An aspartate lies on a loop of the target, between a cysteine and the start of a strand, within reach of two basic side chains of the starting binder. The target is a nucleotidyltransferase domain-containing protein from a Candidatus Acetothermia bacterium, possibly just one domain of it, and the binder is a helical minibinder of 86 residues. Nothing here is measured: every structure and every effect on binding is a prediction.

Target sequence: MKANRSFEIAEIEKLGDVFRRYPGIRAVYLFGSAAVGHARSDSDIDLAIIPADTSIRDKKLDILGDLAARGYCDVDLVFIDESDLVLAYEAIRQNKMLYAVSDFDRGTTYSNIVRKYLDFEFFLRAQQEEYKRRAIGAKP

Starting binder: MSFRDYLYYASDSVVLFFVLYLKEYFGVDNISNYDDLDAFFNENPEFLEIFRLFARFRRARKARGLFRKTPEDFMREFERWLRRRR

In silico complex, binder last:
């Protein structure tokens, strides 16, 4: 099949054959509208890669090409790192893992990302509260 | 407007197809990642408008179910459409 495929769950799960070809991939998550069952047939598929190392980023176009060869022609493919806590949280929050290496610790990874995100979100709210206090107290 | 600003309007698959288009129609074969593509647009800014049109064309075809073609067929349709605009 060379046309763009809809995201059938059973067929998306077969994508493990693509991802295992790339030793730089530890795990792949489905996220976005497809992960929550709200995807339309013309929706993009959002995939998040947990890298084994940063060199996998140079393979992005190769991975997309392999996906296109299997009919997945509307994919957003992101790489998770610890510097983008919002993206990391959004990628894993539905916990829809499509692929992982045998030693991938799914539970610990989920817990660590959620904890780091909540710590960051709390810090951001504290900064917003401080800004509001300064703005309210400032004289015209 | 930079290439990165246009990523808001295009999936990563559309970027792949555009890289293949550059290779096939312009002989540009030195783009292996997004940093290479960004450098290409910085040196050849006129191609940003072509990328914008490419992404818009794919979106329009996708919305009507005409997107089921191979990358090669899609690129051929885009090139034909682009020539008709001139």
């Amino acid at each position: 099949m060379k046309a763009n495929r809809s995201f059938e769950i059973a067929e998306i799960e077969k994508l493990g054959d693509v991802f295992r070809r790339y030793p730089g991939i530890r795990a792949v998550y489905l996220f976005g509208s497809a992960a929550v069952g709200h995807a339309r047939s013309d929706s993009d598929i959002d995939l998040a890669i947990i890298p084994a190392d940063t060199s996998i980023r140079d393979k992005k176009l190769d991975i997309l090409g392999d996906l296109a060869a299997r009919g997945y022609c509307d994919v957003d493919l992101v790489f998770i790192d610890e510097s983008d806590l919002v993206l990391a949280y959004e990628a894993i929050r539905q916990n829809k893992m499509l692929y992982a290496v045998s030693d991938f610790d799914r539970g610990t990874t989920y817990s660590n990302i959620v904890r780091k995100y909540l710590d960051f979100e709390f810090f951001l709210r504290a900064q917003q509260e401080e800004y509001k206090r300064r703005a309210i107290g400032a004289k015209p | 407007m930079s290439f990165r600003d246009y990523l808001y309007y295009a999936s990563d698959s559309v970027v792949l197809f555009f890289v293949l288009y550059l290779k096939e129609y312009f002989g540009v074969d030195n783009i292996s990642n997004y940093d290479d593509l960004d450098a290409f647009f910085n040196e050849n800014p006129e191609f940003l408008e072509i990328f914008r049109l490419f992404a818009r064309f794919r979106r329009a075809r996708k919305a009507r179910g005409l997107f089921r073609k191979t990358p090669e067929d899609f690129m051929r349709e885009f090139e034909r459409w682009l020539r008709r605009r001139r």

That aspartate is target D74, and it forms salt bridges with binder R58 and K62. Binder D12 and S13 hydrogen-bond to the backbone of the adjoining target strand, V75 to L77, while binder L16 and Y34 rest against the target helix carrying K60, L61 and L64. Each mutant is made from the best design so far, called the parent, and is compared with it.

## Mutant 1: F17L, K62Y

With F17L and K62Y, the binder is predicted to bind far more weakly. In the parent, F17 rests on target C73, and K62 forms salt bridges with target D44 and D74. The mutant cannot be placed reliably on the target. Losing the positive charge is a plausible cause, but the smaller side chain at 17 may also contribute.

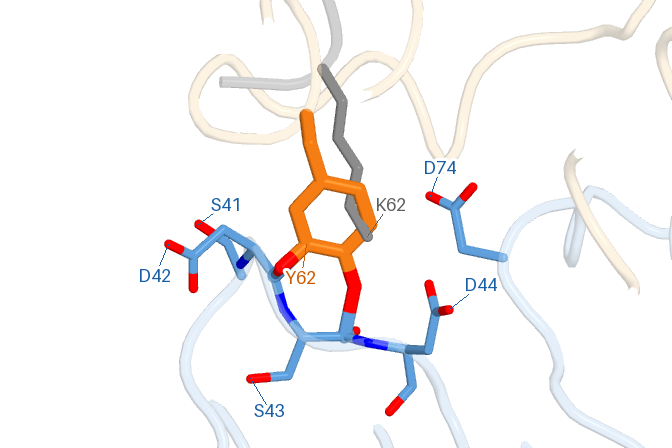
Binder K62Y near target D42, D44 and D74, with the old side chain gray, the new one orange and target residues blue. Throughout, dashed lines are the polar contacts of just the one model drawn; the text goes by what most predictions agree on, which may be fewer bonds.

## Mutant 2: D12P, K62Q

D12P with K62Q comes out far behind in the prediction. No dependable binding arrangement emerges. Binder D12, in helix 2, normally pairs with target K60 and hydrogen-bonds along the target strand. Proline has no amide hydrogen and constrains the backbone, while glutamine at 62 cannot form salt bridges. Either could be responsible.

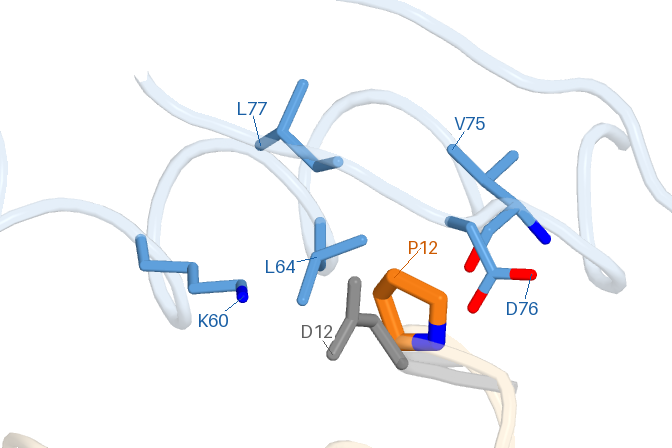
Binder D12P, laid onto the parent's pose, with target K60, L64, V75, D76 and L77.

## Mutant 3: K69R

K69R leaves predicted affinity about the same. The lysine sits in a binder loop with no lasting hold on the target, and the arginine only grazes target C73. The charge is conserved at the fringe of the interface, and the parent stays.

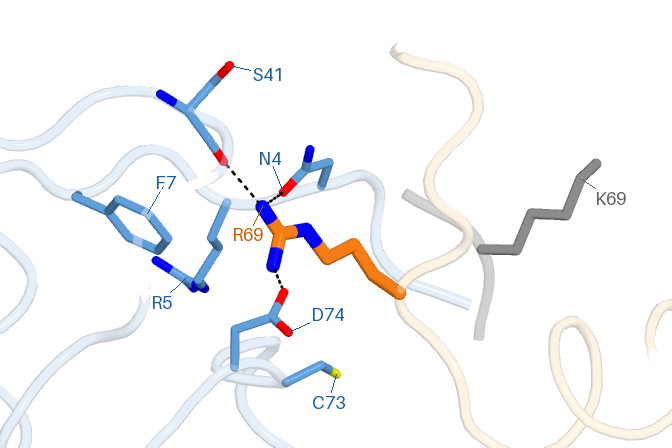
Binder K69R, with the parent laid onto the new pose, near target N4, R5, C73 and D74.

## Mutant 4: L16Y

L16Y is expected to enhance affinity. Binder L16, in helix 2, lies against target L61, L64 and G65. Tyrosine keeps those contacts and reaches target A68, probably because the glycine leaves room for a flat ring. Elsewhere, binder N33 meets target D58, binder D35 draws near that same negative charge, and binder F67 leaves target D74. This mutant becomes the parent.

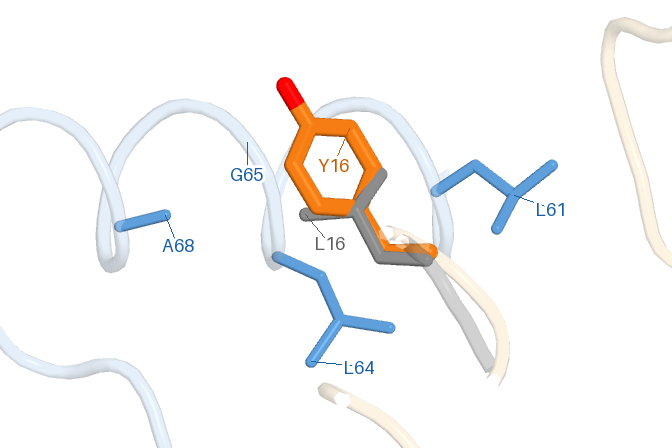
Binder L16Y with target L61, L64, G65 and A68.

## Mutant 5: K62F, R68N

When K62F is combined with R68N, predicted affinity decreases. Phenylalanine lies against target S41, D42, S43 and D74, but gives up the lysine's salt bridge to target D44. Binder loop position 68 merely trades a faint touch on target A3 for one on D74. The lost charge pair seems the likelier cause, although the changes are not separated.

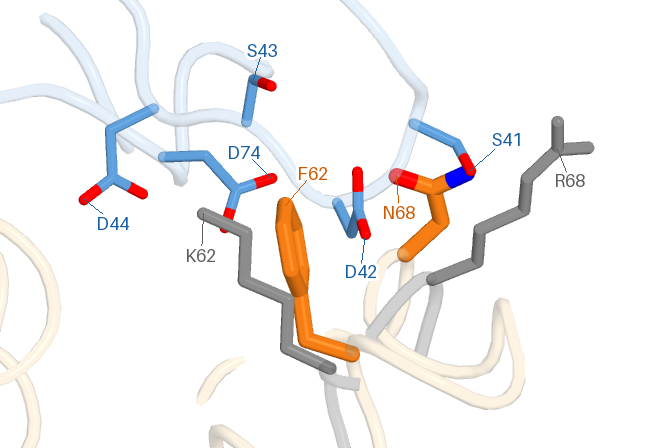
Binder K62F and R68N with target S41, D42, S43, D44 and D74.

## Mutant 6: V19P

The V19P mutant is predicted to bind much more weakly. Binder V19 makes a hydrophobic contact with target L61, whereas the proline version finds no reliable position on the target. Proline probably distorts helix 2, which also carries binder D12, S13 and Y16.

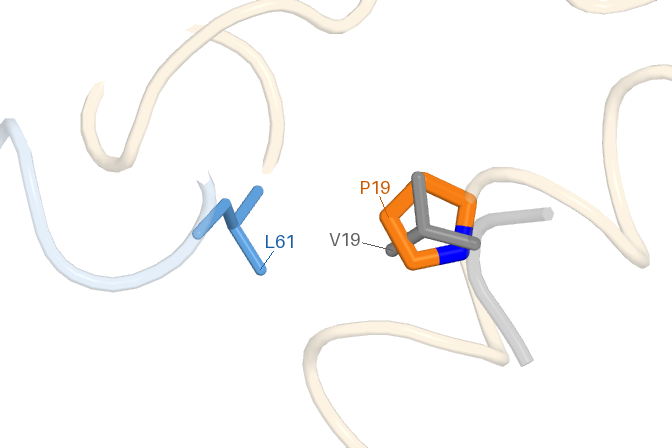
Binder V19P with target L61.

## Mutant 7: V19I

V19I comes out behind in the prediction. Isoleucine still touches target L61, but binder Y16 loses target A68, and binder N33 and D35 move away from target D58. The extra carbon may be enough to nudge neighbouring parts of the binder off the target helix.

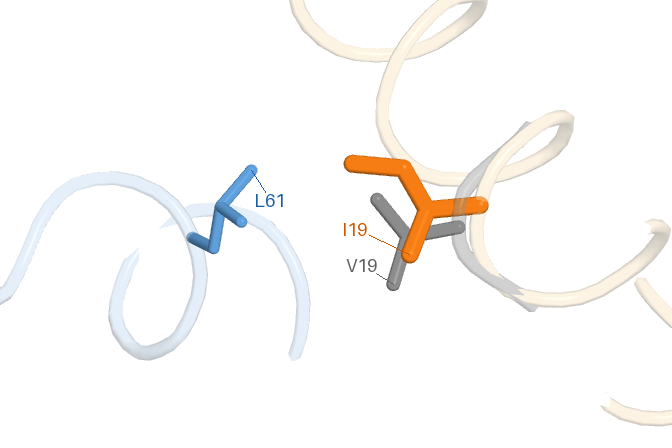
Binder V19I with target L61.

## Mutant 8: F17Y

F17Y is expected to reduce affinity. Either ring, projecting from helix 2, rests on target C73. Binder S11 gains a hydrogen bond to target D74, but binder S13 and F67 lose contact with target C73 and S41, respectively. The added hydroxyl may fit poorly here, though the contacts give no clear explanation.

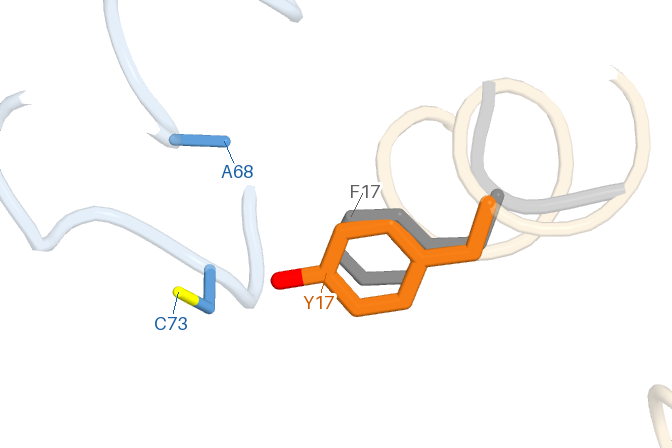
Binder F17Y with target A68 and C73.

## Mutant 9: Y8R, N33T

Y8R and N33T together give a binder that is predicted to bind more tightly. Position 8, in helix 1, has no regular target contact before or after, and the loop threonine lies against target D58 as the asparagine does. The contacts do not explain the gain or assign it to either change. Both are carried forward.

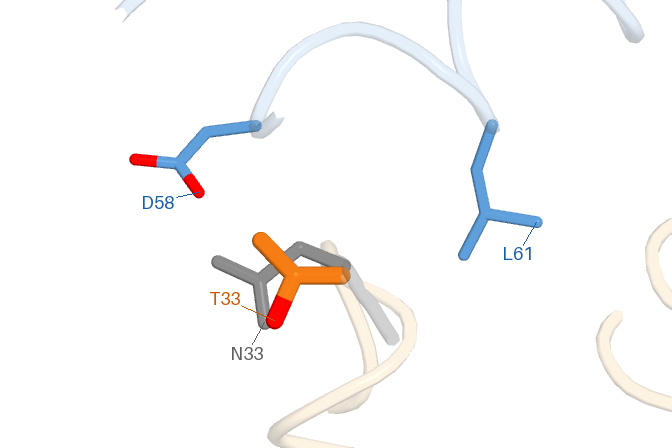
Binder N33T with target D58 and L61.

## Mutant 10: V28I, F57E

With V28I and F57E, predicted affinity increases. Neither loop position 28 nor helix 4 position 57 engages the target, in the parent or the mutant. An effect on the binder's own fold or charge is possible, but the source is unresolved. Both changes join the parent.

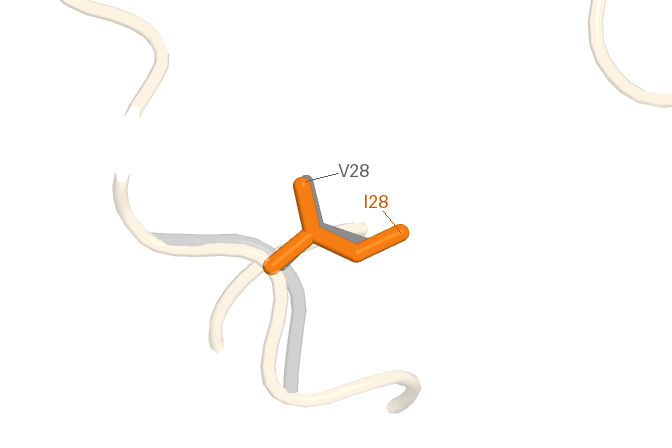
Binder V28I, with no target residue near enough to draw.

## Mutant 11: F74R, M75V

The pair F74R and M75V is expected to reduce affinity sharply. Neither helix 5 position contacts the target consistently in the parent. The new arginine reaches target C73, while the valine stays clear. Binder R58 gains a hydrogen bond to the backbone of target C73, and binder P71 meets target A68. Since contacts are added, the cost may lie within the binder.

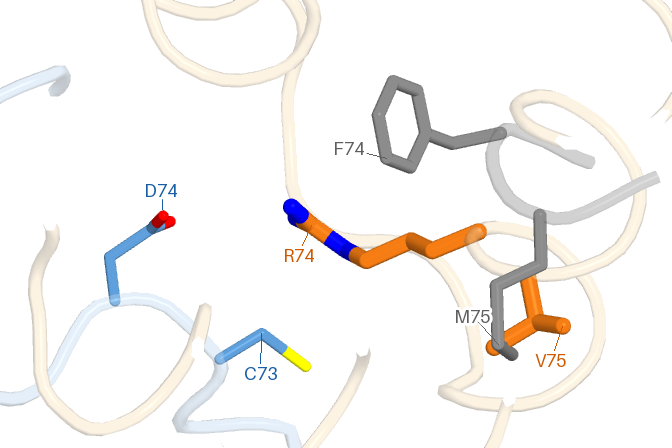
Binder F74R and M75V with target C73 and D74.

## Mutant 12: F74R

F74R alone comes out far behind in the prediction. The arginine forms a salt bridge with target D74, binder S13 and R58 gain hydrogen bonds to the backbone of target C73, and the binder shifts on the target. This change is enough for a large loss. The phenylalanine probably supports the binder's internal packing, which a charged side chain would do poorly.

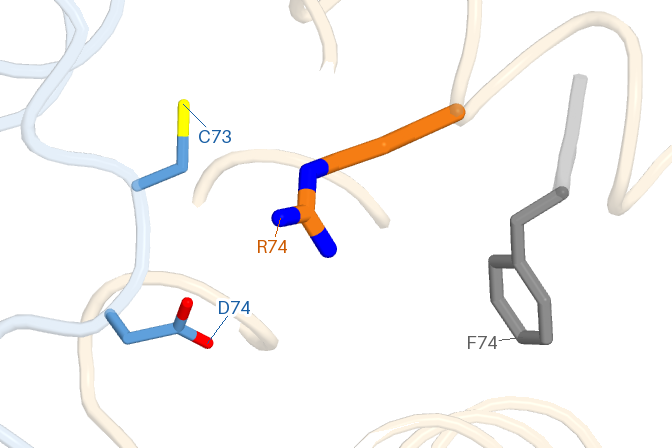
Binder F74R with target C73 and D74.

## Mutant 13: M75V, R86Q

M75V with R86Q comes out level with the parent in the prediction. Both positions remain off the interface. Binder F67 picks up target S41, and binder P71 replaces F17 against target A68. The result suggests that M75V contributes little to the loss in mutant 11. Neither change is kept.

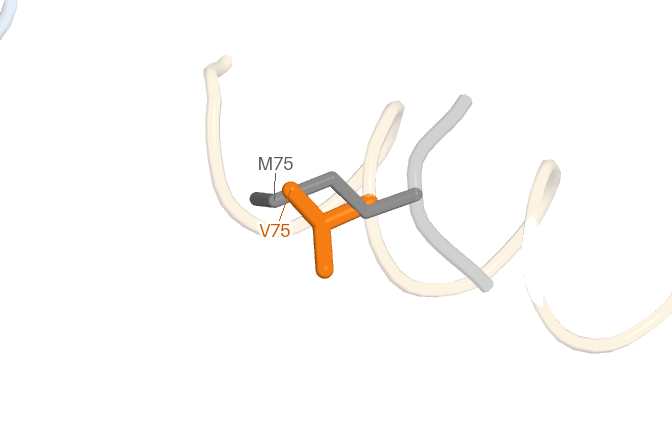
Binder M75V, with no target residue close enough to show.

## Mutant 14: Y9R, F74R

For Y9R with F74R, predicted affinity decreases steeply. Position 9, in helix 1, has no stable target contact as either residue. Binder R74 touches target C73, whose backbone again gains hydrogen bonds from binder S13 and R58. F74R could account for the loss by itself, and Y9R does not rescue it.

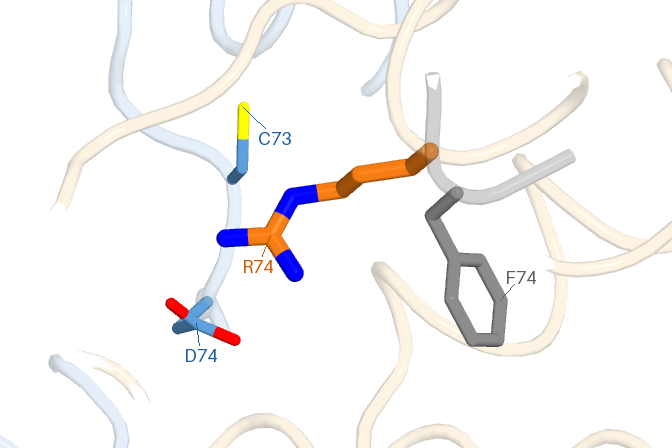
Binder F74R, with the parent laid onto the new pose, beside target C73 and D74.

## Mutant 15: D12S

The D12S mutant is predicted to bind about as tightly as the parent. Serine loses the salt bridge to target K60 but keeps the hydrogen bonds along the target strand. It also replaces a like-charge approach to target D76 with a hydrogen bond, while binder V19 slips off target L61. The gains and losses plausibly cancel, and D12 stays.

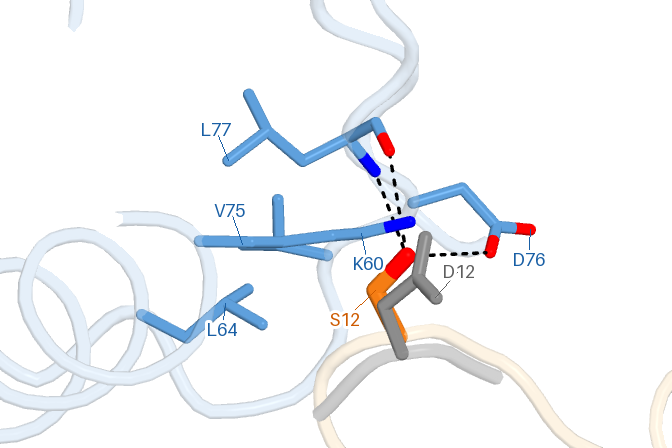
Binder D12S with target K60, L64, V75, D76 and L77.

## Mutant 16: S13Q, K62R

S13Q and K62R are expected to reduce affinity greatly. In the parent, S13 sits against target D74 and hydrogen-bonds to the backbone of target V75 through both its backbone and its hydroxyl. The mutant yields no trustworthy complex. Glutamine may be too long for that space, or arginine may fit the target's acidic loops poorly despite keeping the charge.

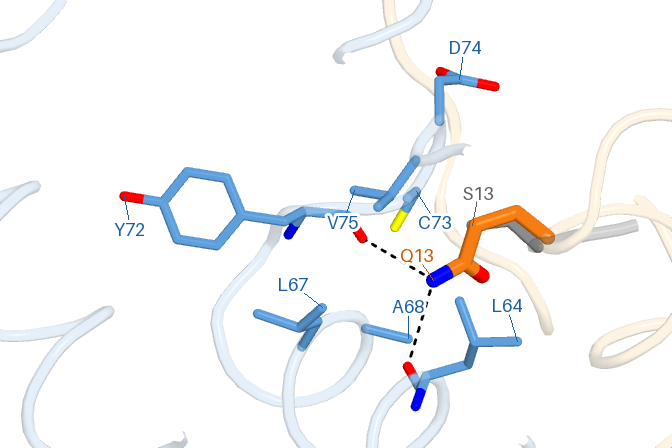
Binder S13Q with target L64, C73, D74 and V75 among the residues drawn.

## Mutant 17: A39R

A39R makes no appreciable difference to predicted affinity. This helix 3 position has no sustained contact with the target as alanine or arginine, so the longer side chain presumably points into solvent. The parent is unchanged.

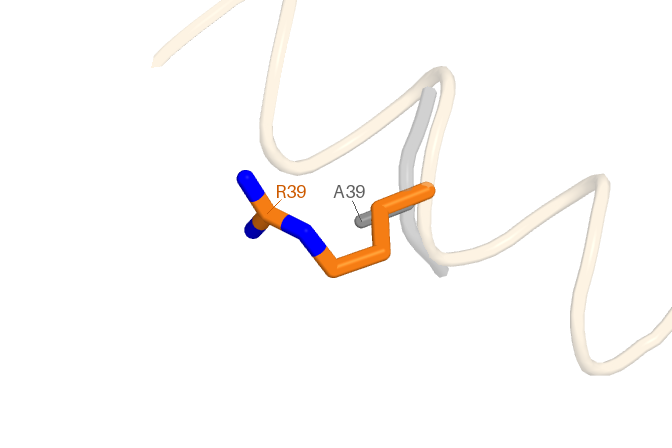
Binder A39R, with no target residue in drawing range.

## Mutant 18: S13G

With S13G, the binder is predicted to bind more weakly. Glycine keeps the main-chain hydrogen bond with target V75, but loses the hydroxyl's bond to that residue and the contact with target D74. The serine side chain therefore appears useful, and glycine may also loosen helix 2.

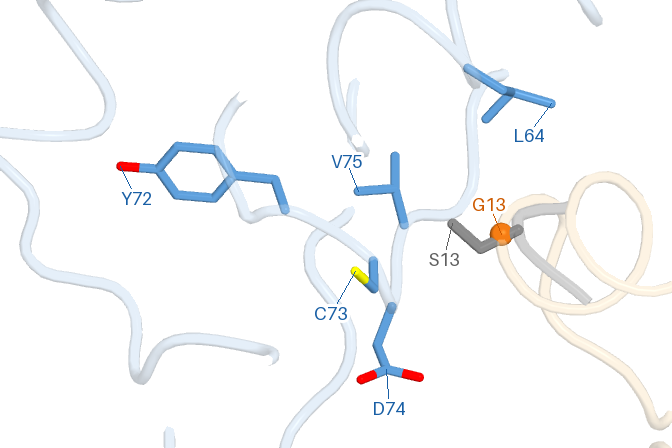
Binder S13G with target L64, Y72, C73, D74 and V75.

## Mutant 19: T33E

T33E puts the mutant far behind in the prediction. The parent's loop threonine rests against target D58, whereas glutamate loses that contact and brings a negative charge close to the aspartate. Repulsion is the likely cause, consistent with neutral asparagine and threonine both being accommodated here.

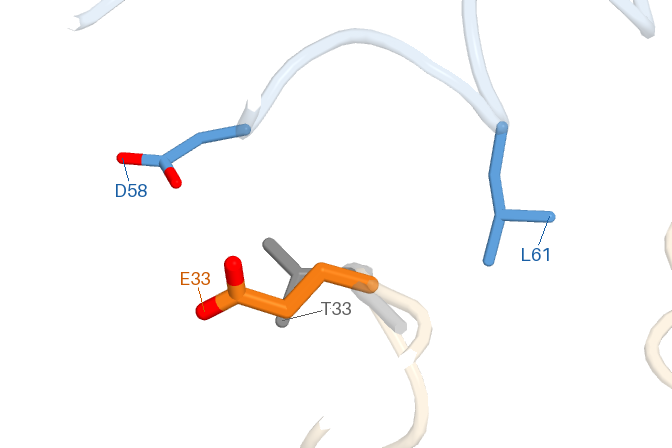
Binder T33E with target D58 and L61.

## The final design

The best design is mutant 10, which carries Y8R, L16Y, V28I, N33T and F57E. It comes out far ahead of the starting binder in the prediction, and its interface is modelled with confidence.

Final binder: MSFRDYLRYASDSVVYFFVLYLKEYFGIDNISTYDDLDAFFNENPEFLEIFRLFARERRARKARGLFRKTPEDFMREFERWLRRRR

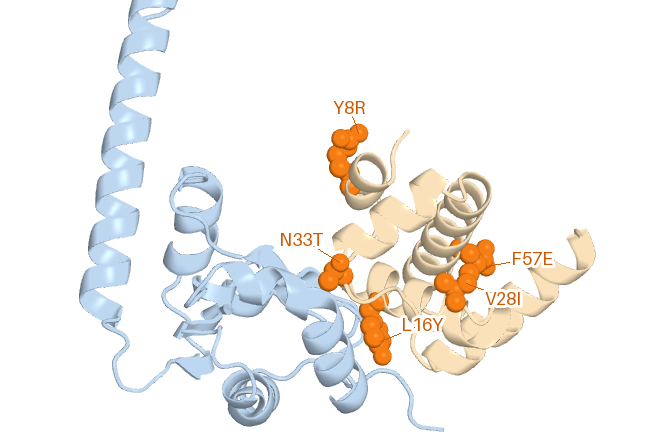
The whole final complex, with the target pale blue, the binder pale orange and side chains that differ from the start as orange spheres.

## What this target wants

The predictions favor a binder whose helix 2 meets both the target's strand and its helix. Along the strand, binder positions 12 and 13 suit small, hydrogen-bonding side chains. Aspartate and serine do about equally well at 12, and serine does better than glycine at 13. Against the helix, tyrosine is favored over leucine at binder position 16, the only gain traced to a single change, and valine over isoleucine at 19. Binder Y34 also rests on this helix, though it is never varied. At binder position 17, beside target C73, phenylalanine is preferred to tyrosine.

Facing target D42, D44 and D74, the predictions favor keeping binder K62, with the caveat that every replacement comes with a second change. Binder R58 supplies another salt bridge, to target D74. Beside target D58, binder position 33 suits a neutral polar residue such as threonine.

The changes to avoid are a negative charge at binder position 33, proline in helix 2, and arginine in place of binder F74. That last case shows that even a new salt bridge to the target can come with much lower predicted affinity, probably because the residue it replaces helps hold the binder in shape.